Tuning a nanobody against a MerR family regulator

The target, a MerR family transcriptional regulator from Moraxella osloensis (possibly one domain of it): MNINEVAKLTELSPRQIRDYEKLGLLQTIQRTDSGYRVFSDTQLQRLKFIKHARDVGFSLAQIEALLALQDNKERSNAQVKALTRNHIDELSDKIHKMHCLHPADGG

The starting nanobody (VHH): EVQLVESGGGLVQAGGSLRLSCAASGRTISNYFAGWFRQAPGKERTFVARISVDGGRTYYADSVKGRFTISRDNAKNTVYLQMNSLKPEDTAIYYCAAVDASGTYISKLYWGQGTQVTVSS

Backbone model:
Amino acid sequence: MNINEVAKLTELSPRQIRDYEKLGLLQTIQRTDSGYRVFSDTQLQRLKFIKHARDVGFSLAQIEALLALQDNKERSNAQVKALTRNHIDELSDKIHKMHCLHPADGG
Amino acid sequence: EVQLVESGGGLVQAGGSLRLSCAASGRTISNYFAGWFRQAPGKERTFVARISVDGGRTYYADSVKGRFTISRDNAKNTVYLQMNSLKPEDTAIYYCAAVDASGTYISKLYWGQGTQVTVSS
Repeated sequence: MNINEVAKLTELSPRQIRDYEKLGLLQTIQRTDSGYRVFSDTQLQRLKFIKHARDVGFSLAQIEALLALQDNKERSNAQVKALTRNHIDELSDKIHKMHCLHPADGG
Repeated sequence: EVQLVESGGGLVQAGGSLRLSCAASGRTISNYFAGWFRQAPGKERTFVARISVDGGRTYYADSVKGRFTISRDNAKNTVYLQMNSLKPEDTAIYYCAAVDASGTYISKLYWGQGTQVTVSS
């Protein structure tokens, strides 16, 4: 997905998207051999979250903190998943994953 | 109205260490995101590290993770980059950057003049 497609889907300008990348609020963005940015679905959802939080009036500092909370939940879910592969039921993982999905949909 | 001045660059052998400092003036940057970027000759400026306003969260480019440490001292209005296990690939001009994080929208991104780091093999 290129920057123009992401801009359309997020209602952000390409300039605003590049600024968020520069601030480090996006995960590492892949590039083609020609140097064009390639956005993942994860990065699209992250940009949608940033857009909605900004529109509600959150500061950049608050948005960074919320994104960090989301990232920690994703790491925590991955750690639990690795431990529970043996025998632990995935019900507790599902509860954790549900909390990680809400910020992307809450926009 | 924020001025950023980097210092601490120089020539160092591979495997060595340097500590960069970024002194801010004109305004306190305690509510600013701060970070370090670098630019090798003929290449675009790339992200190295950034730090949250309270210093509690740090982020690094994969190429420097485990070797570089960003920190801040808000009382001194200063940001630091400790660079360990330096490699020739780390040779670049290093820039300090800061942006006011108290607003909803991105305002002016401030840049220092840069400090040269040269790592010889």

Residues are numbered sequentially along each chain, not by an antibody scheme. Every structure and outcome here is a computer prediction, and none is a measurement.

The site spans two stretches of the target. One has helical Asp19 to Leu23, then loop residues Gly24 and Leu25. The other runs from helical Arg54 through a loop, Gly57 to Ser59, into a helix carrying Leu60, Ala61, Glu64, Ala65 and Ala68. The binder starts with CDR3 lying across both stretches, Phe33 of CDR1 against the target's Leu60 helix, CDR2 gathered around target Glu64, and framework Phe37 against target Lys22.

All mutations are in the binder. Each mutant is compared with the parent sequence, the best design so far, and its mutations carry forward only if it becomes the new parent.

1. What does R50K+R57V do in CDR2? Prediction: the mutant comes out far behind. In the parent sequence both arginines form salt bridges with target Glu64, and Arg50 also hydrogen-bonds to the backbone of target Leu23 and Gly24. Lysine keeps the charge with fewer hydrogen-bond donors, while valine has neither. The mutant cannot be placed reliably, and either loss could be responsible.

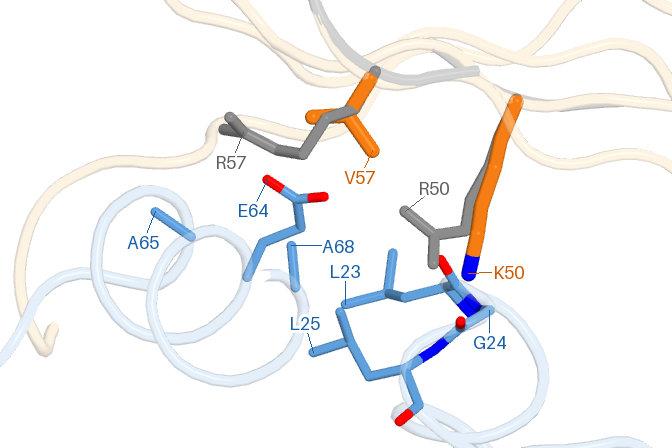
R50K+R57V overlaid on the parent's pose near target Leu23, Gly24 and Glu64, with old side chains gray, new ones orange and target residues blue. The close-ups each come from a single predicted structure, whose polar contacts are dashed; the text goes by what most predictions agree on, which may be fewer bonds.

2. How does T104V fare in CDR3? Prediction: it underperforms in silico. Binder Thr104 only grazes target Arg54 and the stretch from Gly57 to Leu60, yet with valine the binding position becomes uncertain. The two side chains are nearly the same shape, which suggests that the hydroxyl matters beside this loop.

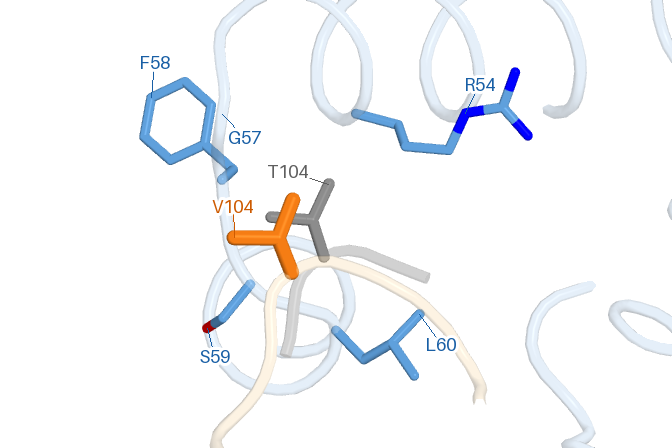
T104V overlaid on the parent's pose, beside target Arg54 and Gly57 to Leu60.

3. What follows from F33I+Y59V, in CDR1 and CDR2? Prediction: the modelled interface deteriorates. Binder Phe33 rests on target Leu60, Ala61 and Glu64, and binder Tyr59 hydrogen-bonds to that same glutamate. Smaller branched side chains give up both a broad ring face and a hydroxyl. No dependable arrangement emerges, and the two effects cannot be separated.

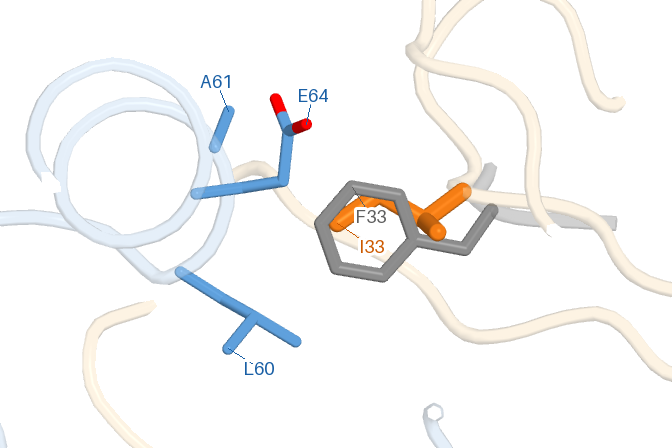
F33I with target Leu60, Ala61 and Glu64.

4. What happens with S52Y+G103R, in CDR2 and CDR3? Prediction: the mutant comes out far ahead and becomes the parent sequence. Binder Ser52 hardly reaches target Glu64, whereas tyrosine lies against it and hydrogen-bonds to the target's Leu23 backbone, spanning both halves of the site. Binder Arg103 keeps glycine's backbone hydrogen bond to target Leu60. Nearby, binder Arg57 shifts its packing from target Glu64 to Ala68, Val53 leaves target Ala61, and Arg50 loses its bond to target Gly24. The tyrosine offers the more visible explanation, but neither mutation is tested alone.

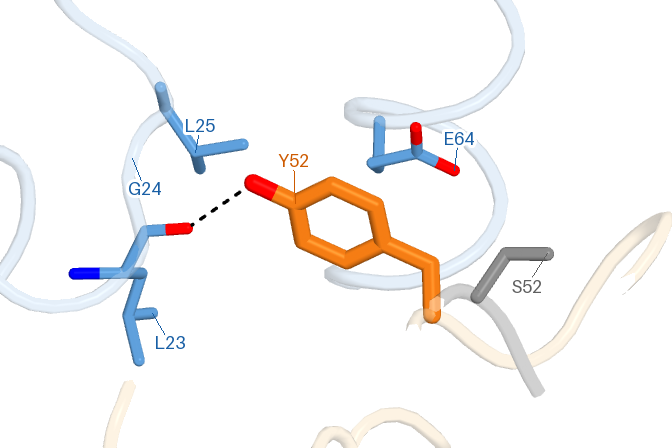
S52Y with target Leu23, Gly24, Leu25 and Glu64.

5. Where does F33L+R103T, in CDR1 and CDR3, leave the design? Prediction: it underperforms by a wide margin, with no trustworthy placement. The binder's Phe33 now touches target Leu23 as well as Leu60, Ala61 and Glu64, and leucine may be too small to cover them all. Threonine, branched close to the main chain, could also disturb the backbone bond from binder position 103 to target Leu60.

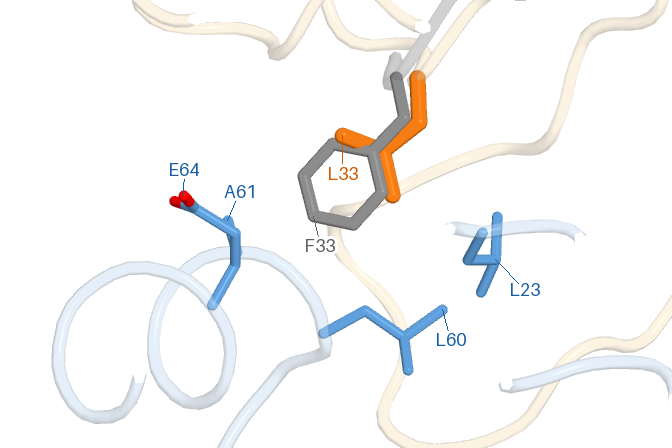
F33L with target Leu23, Leu60, Ala61 and Glu64.

6. How about Y52H+R103K, in CDR2 and CDR3? Prediction: the modelled interface deteriorates sharply. Binder His52 still lies against target Glu64 and makes hydrogen bonds to it and to the target's Ala61 backbone, but the link to target Leu23 is gone. Binder Lys103 retains the backbone bond to target Leu60. Reaching across the site may count for more than adding bonds on one side, though the lysine could share the blame.

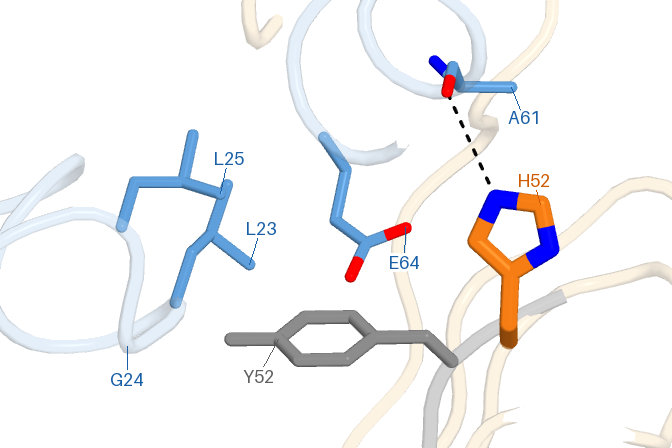
Y52H with target Leu23, Gly24, Leu25, Ala61 and Glu64.

7. What is the effect of F33K in CDR1? Prediction: this mutant falls far behind. The binder's ring covers target Leu23, Leu60, Ala61 and Glu64, and with lysine the model finds no convincing fit. Although the glutamate offers an opposite charge, the rest of the patch is nonpolar, so burying a lysine here is probably costly.

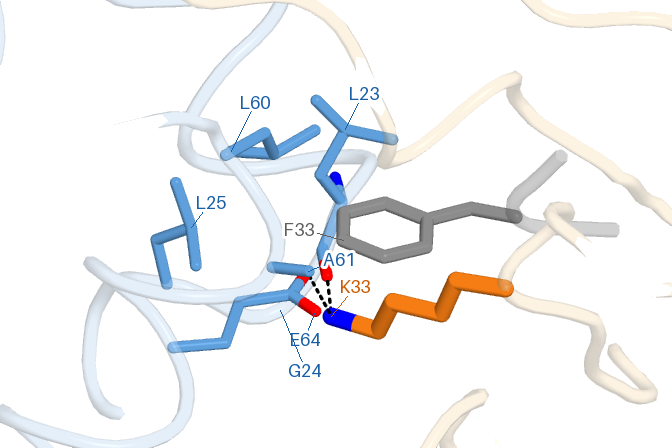
F33K among target Leu23, Leu60, Ala61 and Glu64.

8. What comes of R50N+D100F, in CDR2 and CDR3? Prediction: a large deterioration of the modelled interface, leaving the binder's position unresolved. Binder Arg50 hydrogen-bonds to the backbone of target Lys22 and Leu23 and leans on Leu23 and Gly24, a reach that asparagine probably cannot match. Binder Asp100 merely brushes target Leu60, but a bulky ring there might reshape CDR3.

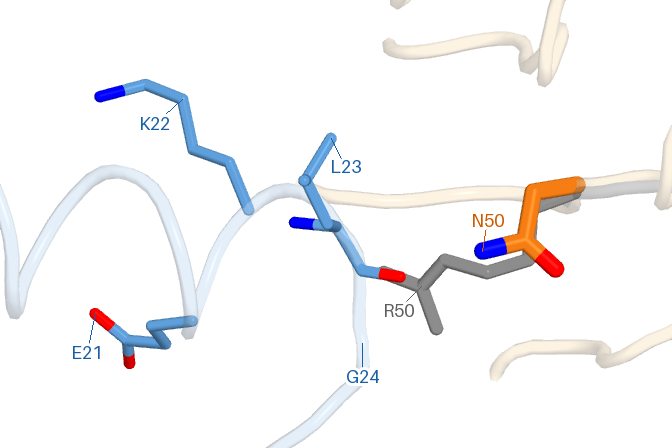
R50N overlaid on the parent's pose, near target Glu21 to Gly24.

9. How does Y52I+L109M, in CDR2 and CDR3, compare? Prediction: it comes out behind. Binder Ile52 keeps contact with target Glu64 but has no hydroxyl for the target's Leu23 backbone. Binder Met109 settles against target Lys22 and Leu23, where leucine only skims Lys22, and binder Tyr59 regains a hydrogen bond to target Glu64. As with histidine, the loss of tyrosine's bridge is a plausible cause.

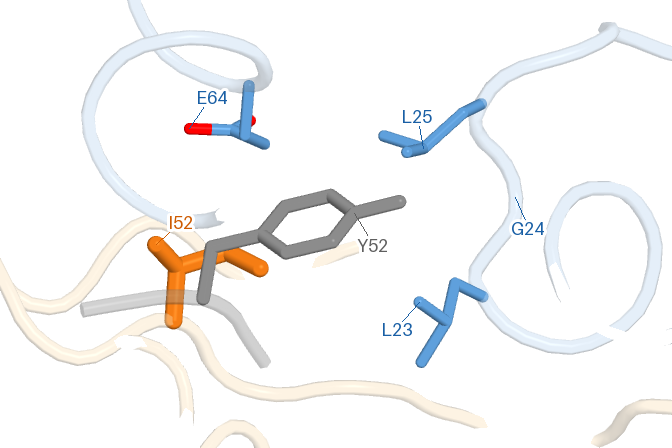
Y52I with target Leu23, Gly24, Leu25 and Glu64.

10. What does L109F do in CDR3? Prediction: it outperforms the parent sequence in silico and replaces it. Where leucine scarcely meets target Lys22, phenylalanine lies against target Asp19, Lys22 and Leu23, and binder Val53 returns to target Ala61. The ring appears to fill spare room along this helix, where even charged residues offer carbon atoms to pack against.

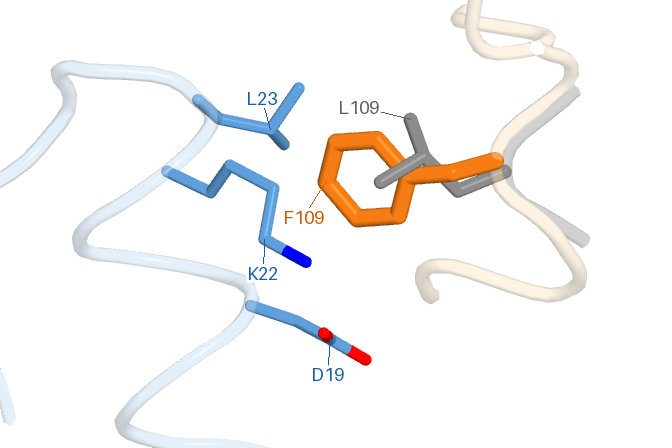
L109F with target Asp19, Lys22 and Leu23.

11. And R50I+A101S, in CDR2 and CDR3? Prediction: the mutant trails far behind and has no reliable binding geometry. Isoleucine cannot supply the hydrogen bonds from binder Arg50 to the backbone of target Lys22 and Leu23. Binder Ala101 bonds backbone to backbone with target Leu60 and Ala61 and nestles against the latter. Serine could keep those bonds, but it adds polarity to a nonpolar contact, so both mutations may contribute.

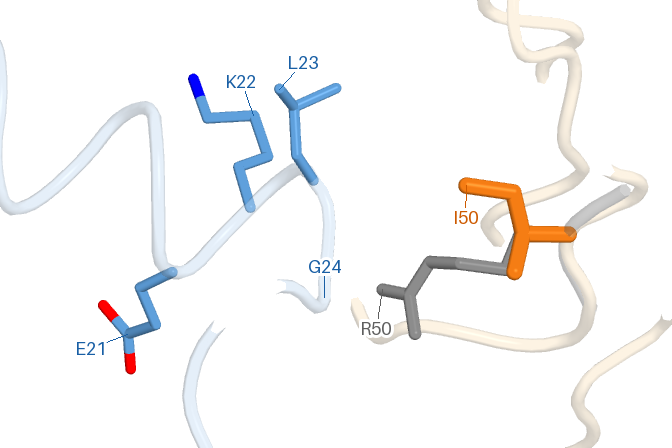
R50I overlaid on the parent's pose, near target Glu21 to Gly24.

12. What about R50E in CDR2? Prediction: it underperforms heavily, and the model cannot settle on a complex. Binder Arg50 bonds to target Lys22 and Leu23 at the end of a helix, where exposed backbone carbonyls welcome a positive hydrogen-bond donor. Glutamate offers the opposite chemistry. This single mutation, consistent with the pairs containing lysine, asparagine or isoleucine, points to a preference for arginine.

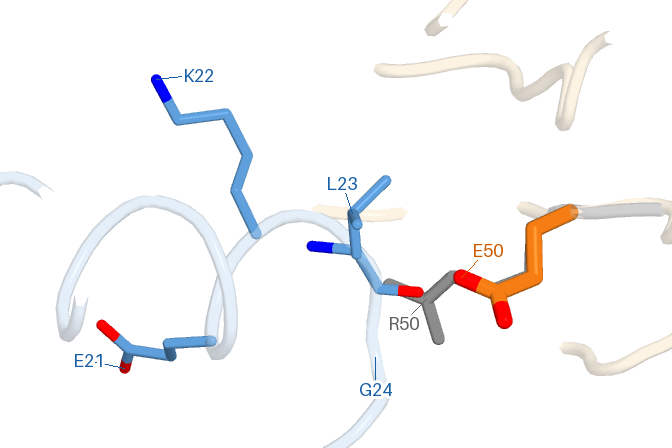
R50E overlaid on the parent's pose, near target Glu21 to Gly24.

13. What results from F33W+S102G, in CDR1 and CDR3? Prediction: the modelled interface deteriorates greatly. Binder Trp33 touches target Leu23 and hydrogen-bonds to its backbone, but abandons phenylalanine's contacts with target Leu60, Ala61 and Glu64. Binder Arg50 also loses its bonds to target Lys22 and Leu23, suggesting that the larger ring crowds it out. Binder position 102 stays at the fringe of target Ser59, though glycine might loosen the loop.

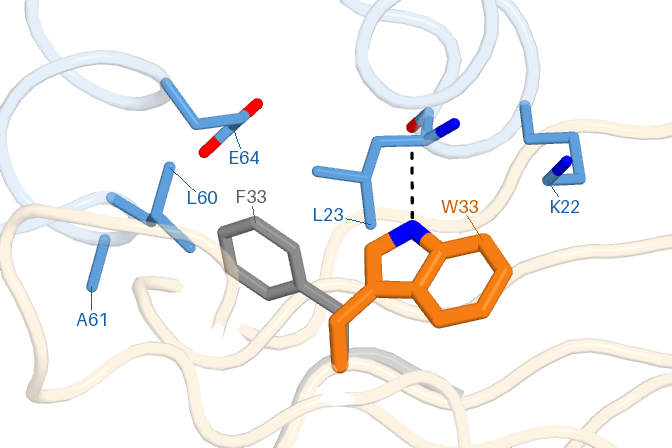
F33W with target Lys22, Leu23, Leu60, Ala61 and Glu64.

14. How does Y59F+T104S, in CDR2 and CDR3, turn out? Prediction: it runs about level, and the parent sequence stays. Neither ring at binder position 59 has a lasting contact with the target. Binder Thr104 now rests on target Gly57 and Phe58, and serine instead hydrogen-bonds to their backbone. Set beside T104V, this suggests that a small side chain with a hydroxyl suits the spot.

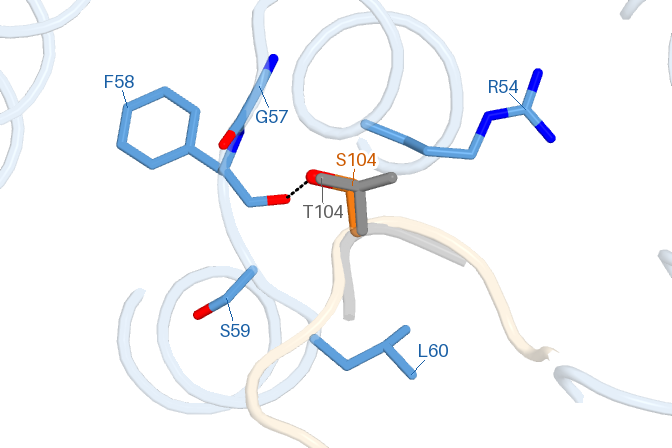
T104S with target Arg54 and Gly57 to Leu60.

15. What does V99F+T104V do in CDR3? Prediction: the mutant lands far behind, with no credible placement. Binder Val99 already touches target Leu23, so phenylalanine may lack room. Valine at binder position 104 again removes the hydroxyl beside target Gly57 and Phe58. That mutation underperforms alone in an earlier parent, so the ring need not explain the whole loss.

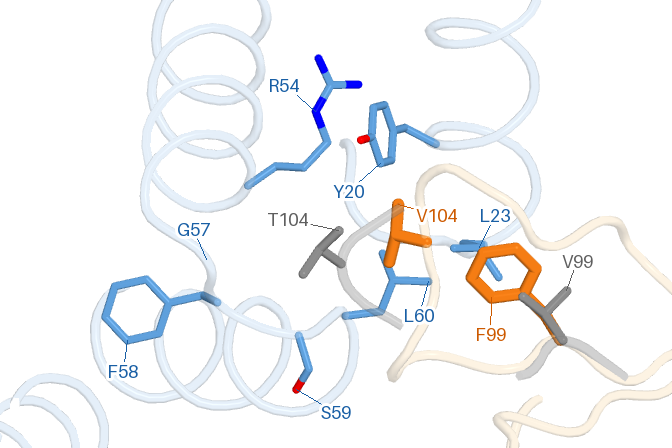
V99F+T104V overlaid on the parent's pose, near target Tyr20, Leu23 and Gly57 to Leu60.

16. Where does D54E+S102G, in CDR2 and CDR3, lead? Prediction: to a steep deterioration of the modelled interface. Binder Asp54 has only faint contact with target Glu64 and Ala65, as does Ser102 with target Ser59, and neither replacement holds a contact. The whole binder shifts: Arg50 loses its bond to target Lys22 and its contact with Gly24, and Tyr52 loses its bond to target Leu23. The mutated residues' contacts do not explain this, although a change in loop shape might.

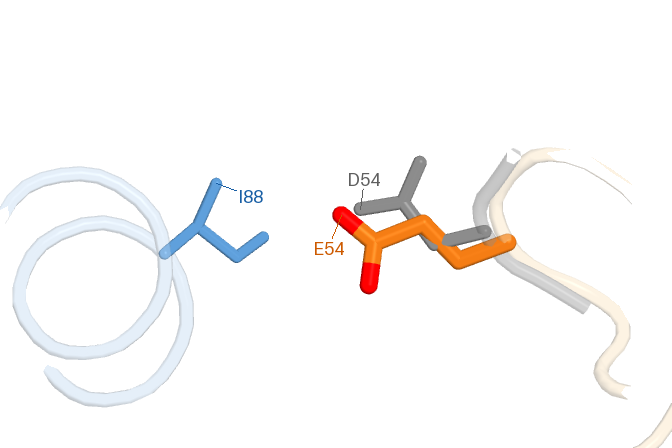
D54E with target Ile88, the parent binder overlaid on the mutant's pose.

17. What happens with A34V+S107E, in CDR1 and CDR3? Prediction: the mutant comes out ahead and becomes the parent sequence. Neither position touches the target consistently, before or after, so contacts do not account for the gain. Valine might firm up the binder beside its Phe33, and glutamate might influence CDR3, but both ideas are conjecture.

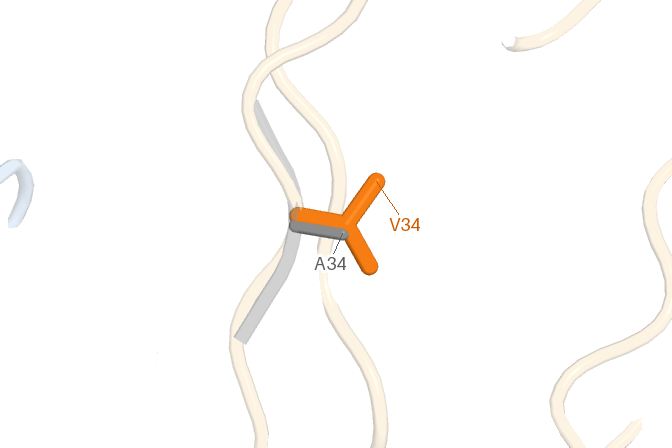
A34V, with no target residue close enough to be drawn.

18. How does A101W+R103I fare in CDR3? Prediction: it underperforms in silico. Binder Trp101 spreads over target Leu23, Leu25, Leu60, Ala61 and Glu64 and hydrogen-bonds to the glutamate, keeping alanine's backbone bond to Ala61 but losing the one to Leu60. Binder Ile103 retains its backbone bond to target Leu60 and adds packing there. Binder Thr104 and Tyr105 gain contact with target Arg54, and binder Glu44 pairs with target Arg31. However, binder Phe33 loses target Leu60, Ala61 and Glu64, so the tryptophan seems to compete for a patch that is already well covered.

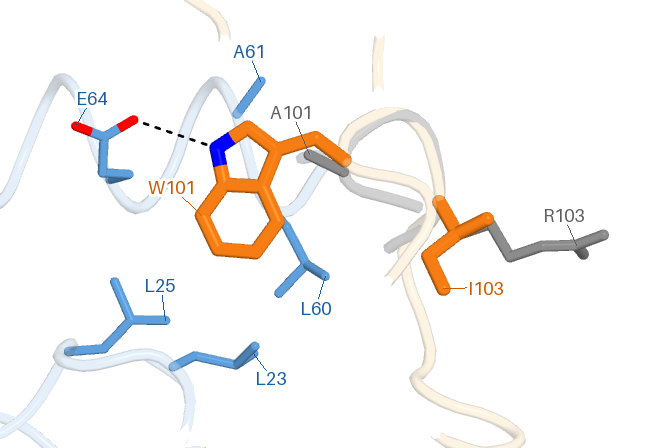
A101W+R103I with target Leu23, Leu25, Leu60, Ala61 and Glu64.

19. What is the effect of Y105G+I106L in CDR3? Prediction: the mutant comes out far behind, and its position on the target is uncertain. Binder Ile106 fits among target Asp19, Tyr20, Leu23 and Leu60, where leucine's different branching may sit poorly. Binder Tyr105 only lightly meets target Arg54 and Leu60, but glycine could make the loop too flexible. Either could be the cause.

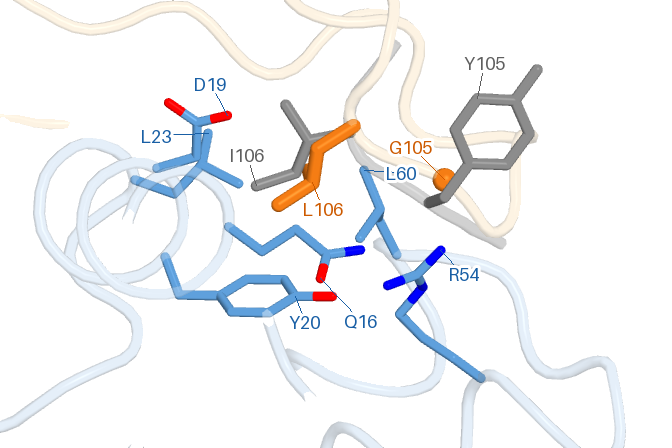
Y105G+I106L near target Asp19, Tyr20, Leu23, Arg54 and Leu60.

The best design overall carries A34V+S52Y+G103R+S107E+L109F. It comes out far ahead of the start in the prediction, with a confidently modelled interface.

Its sequence: EVQLVESGGGLVQAGGSLRLSCAASGRTISNYFVGWFRQAPGKERTFVARIYVDGGRTYYADSVKGRFTISRDNAKNTVYLQMNSLKPEDTAIYYCAAVDASRTYIEKFYWGQGTQVTVSS

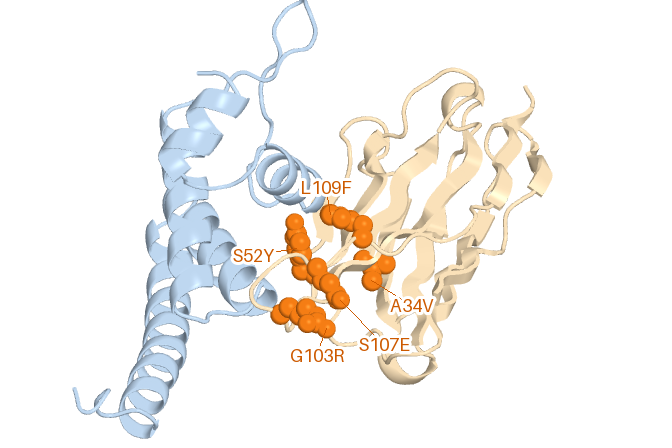
The whole final complex, target pale blue and binder pale orange, with side chains that differ from the start as orange spheres.

For this target, the predictions favor close nonpolar coverage of Leu23, Leu60 and Ala61. The binder supplies it with phenylalanine at 33, compact Val53, Val99 and Ala101, and isoleucine at 106. Phenylalanine at 109 extends that coverage along target Asp19, Lys22 and Leu23, while framework Phe37 also meets Lys22.

They also favor hydrogen bonds to the target's exposed backbone. Binder Arg50 and Tyr52 provide long donors to target Leu23, with the tyrosine also bonding to Gly24 and resting on Glu64, the salt-bridge partner of binder Arg57. The binder's main chain at Ala101 and Arg103 engages the start of the target's Leu60 helix, and threonine or serine at 104 suits the target loop at Gly57 and Phe58.

The clearest things to avoid are lysine at binder position 33, glutamate at 50 and valine at 104, each tested alone. Paired mutations also argue, less firmly, against other replacements at 33 and 50, losing Tyr52, bulky rings at 99 or 101, and glycine at 102 or 105. Extra contacts tend not to help in these predictions when they displace Phe33 or Arg50.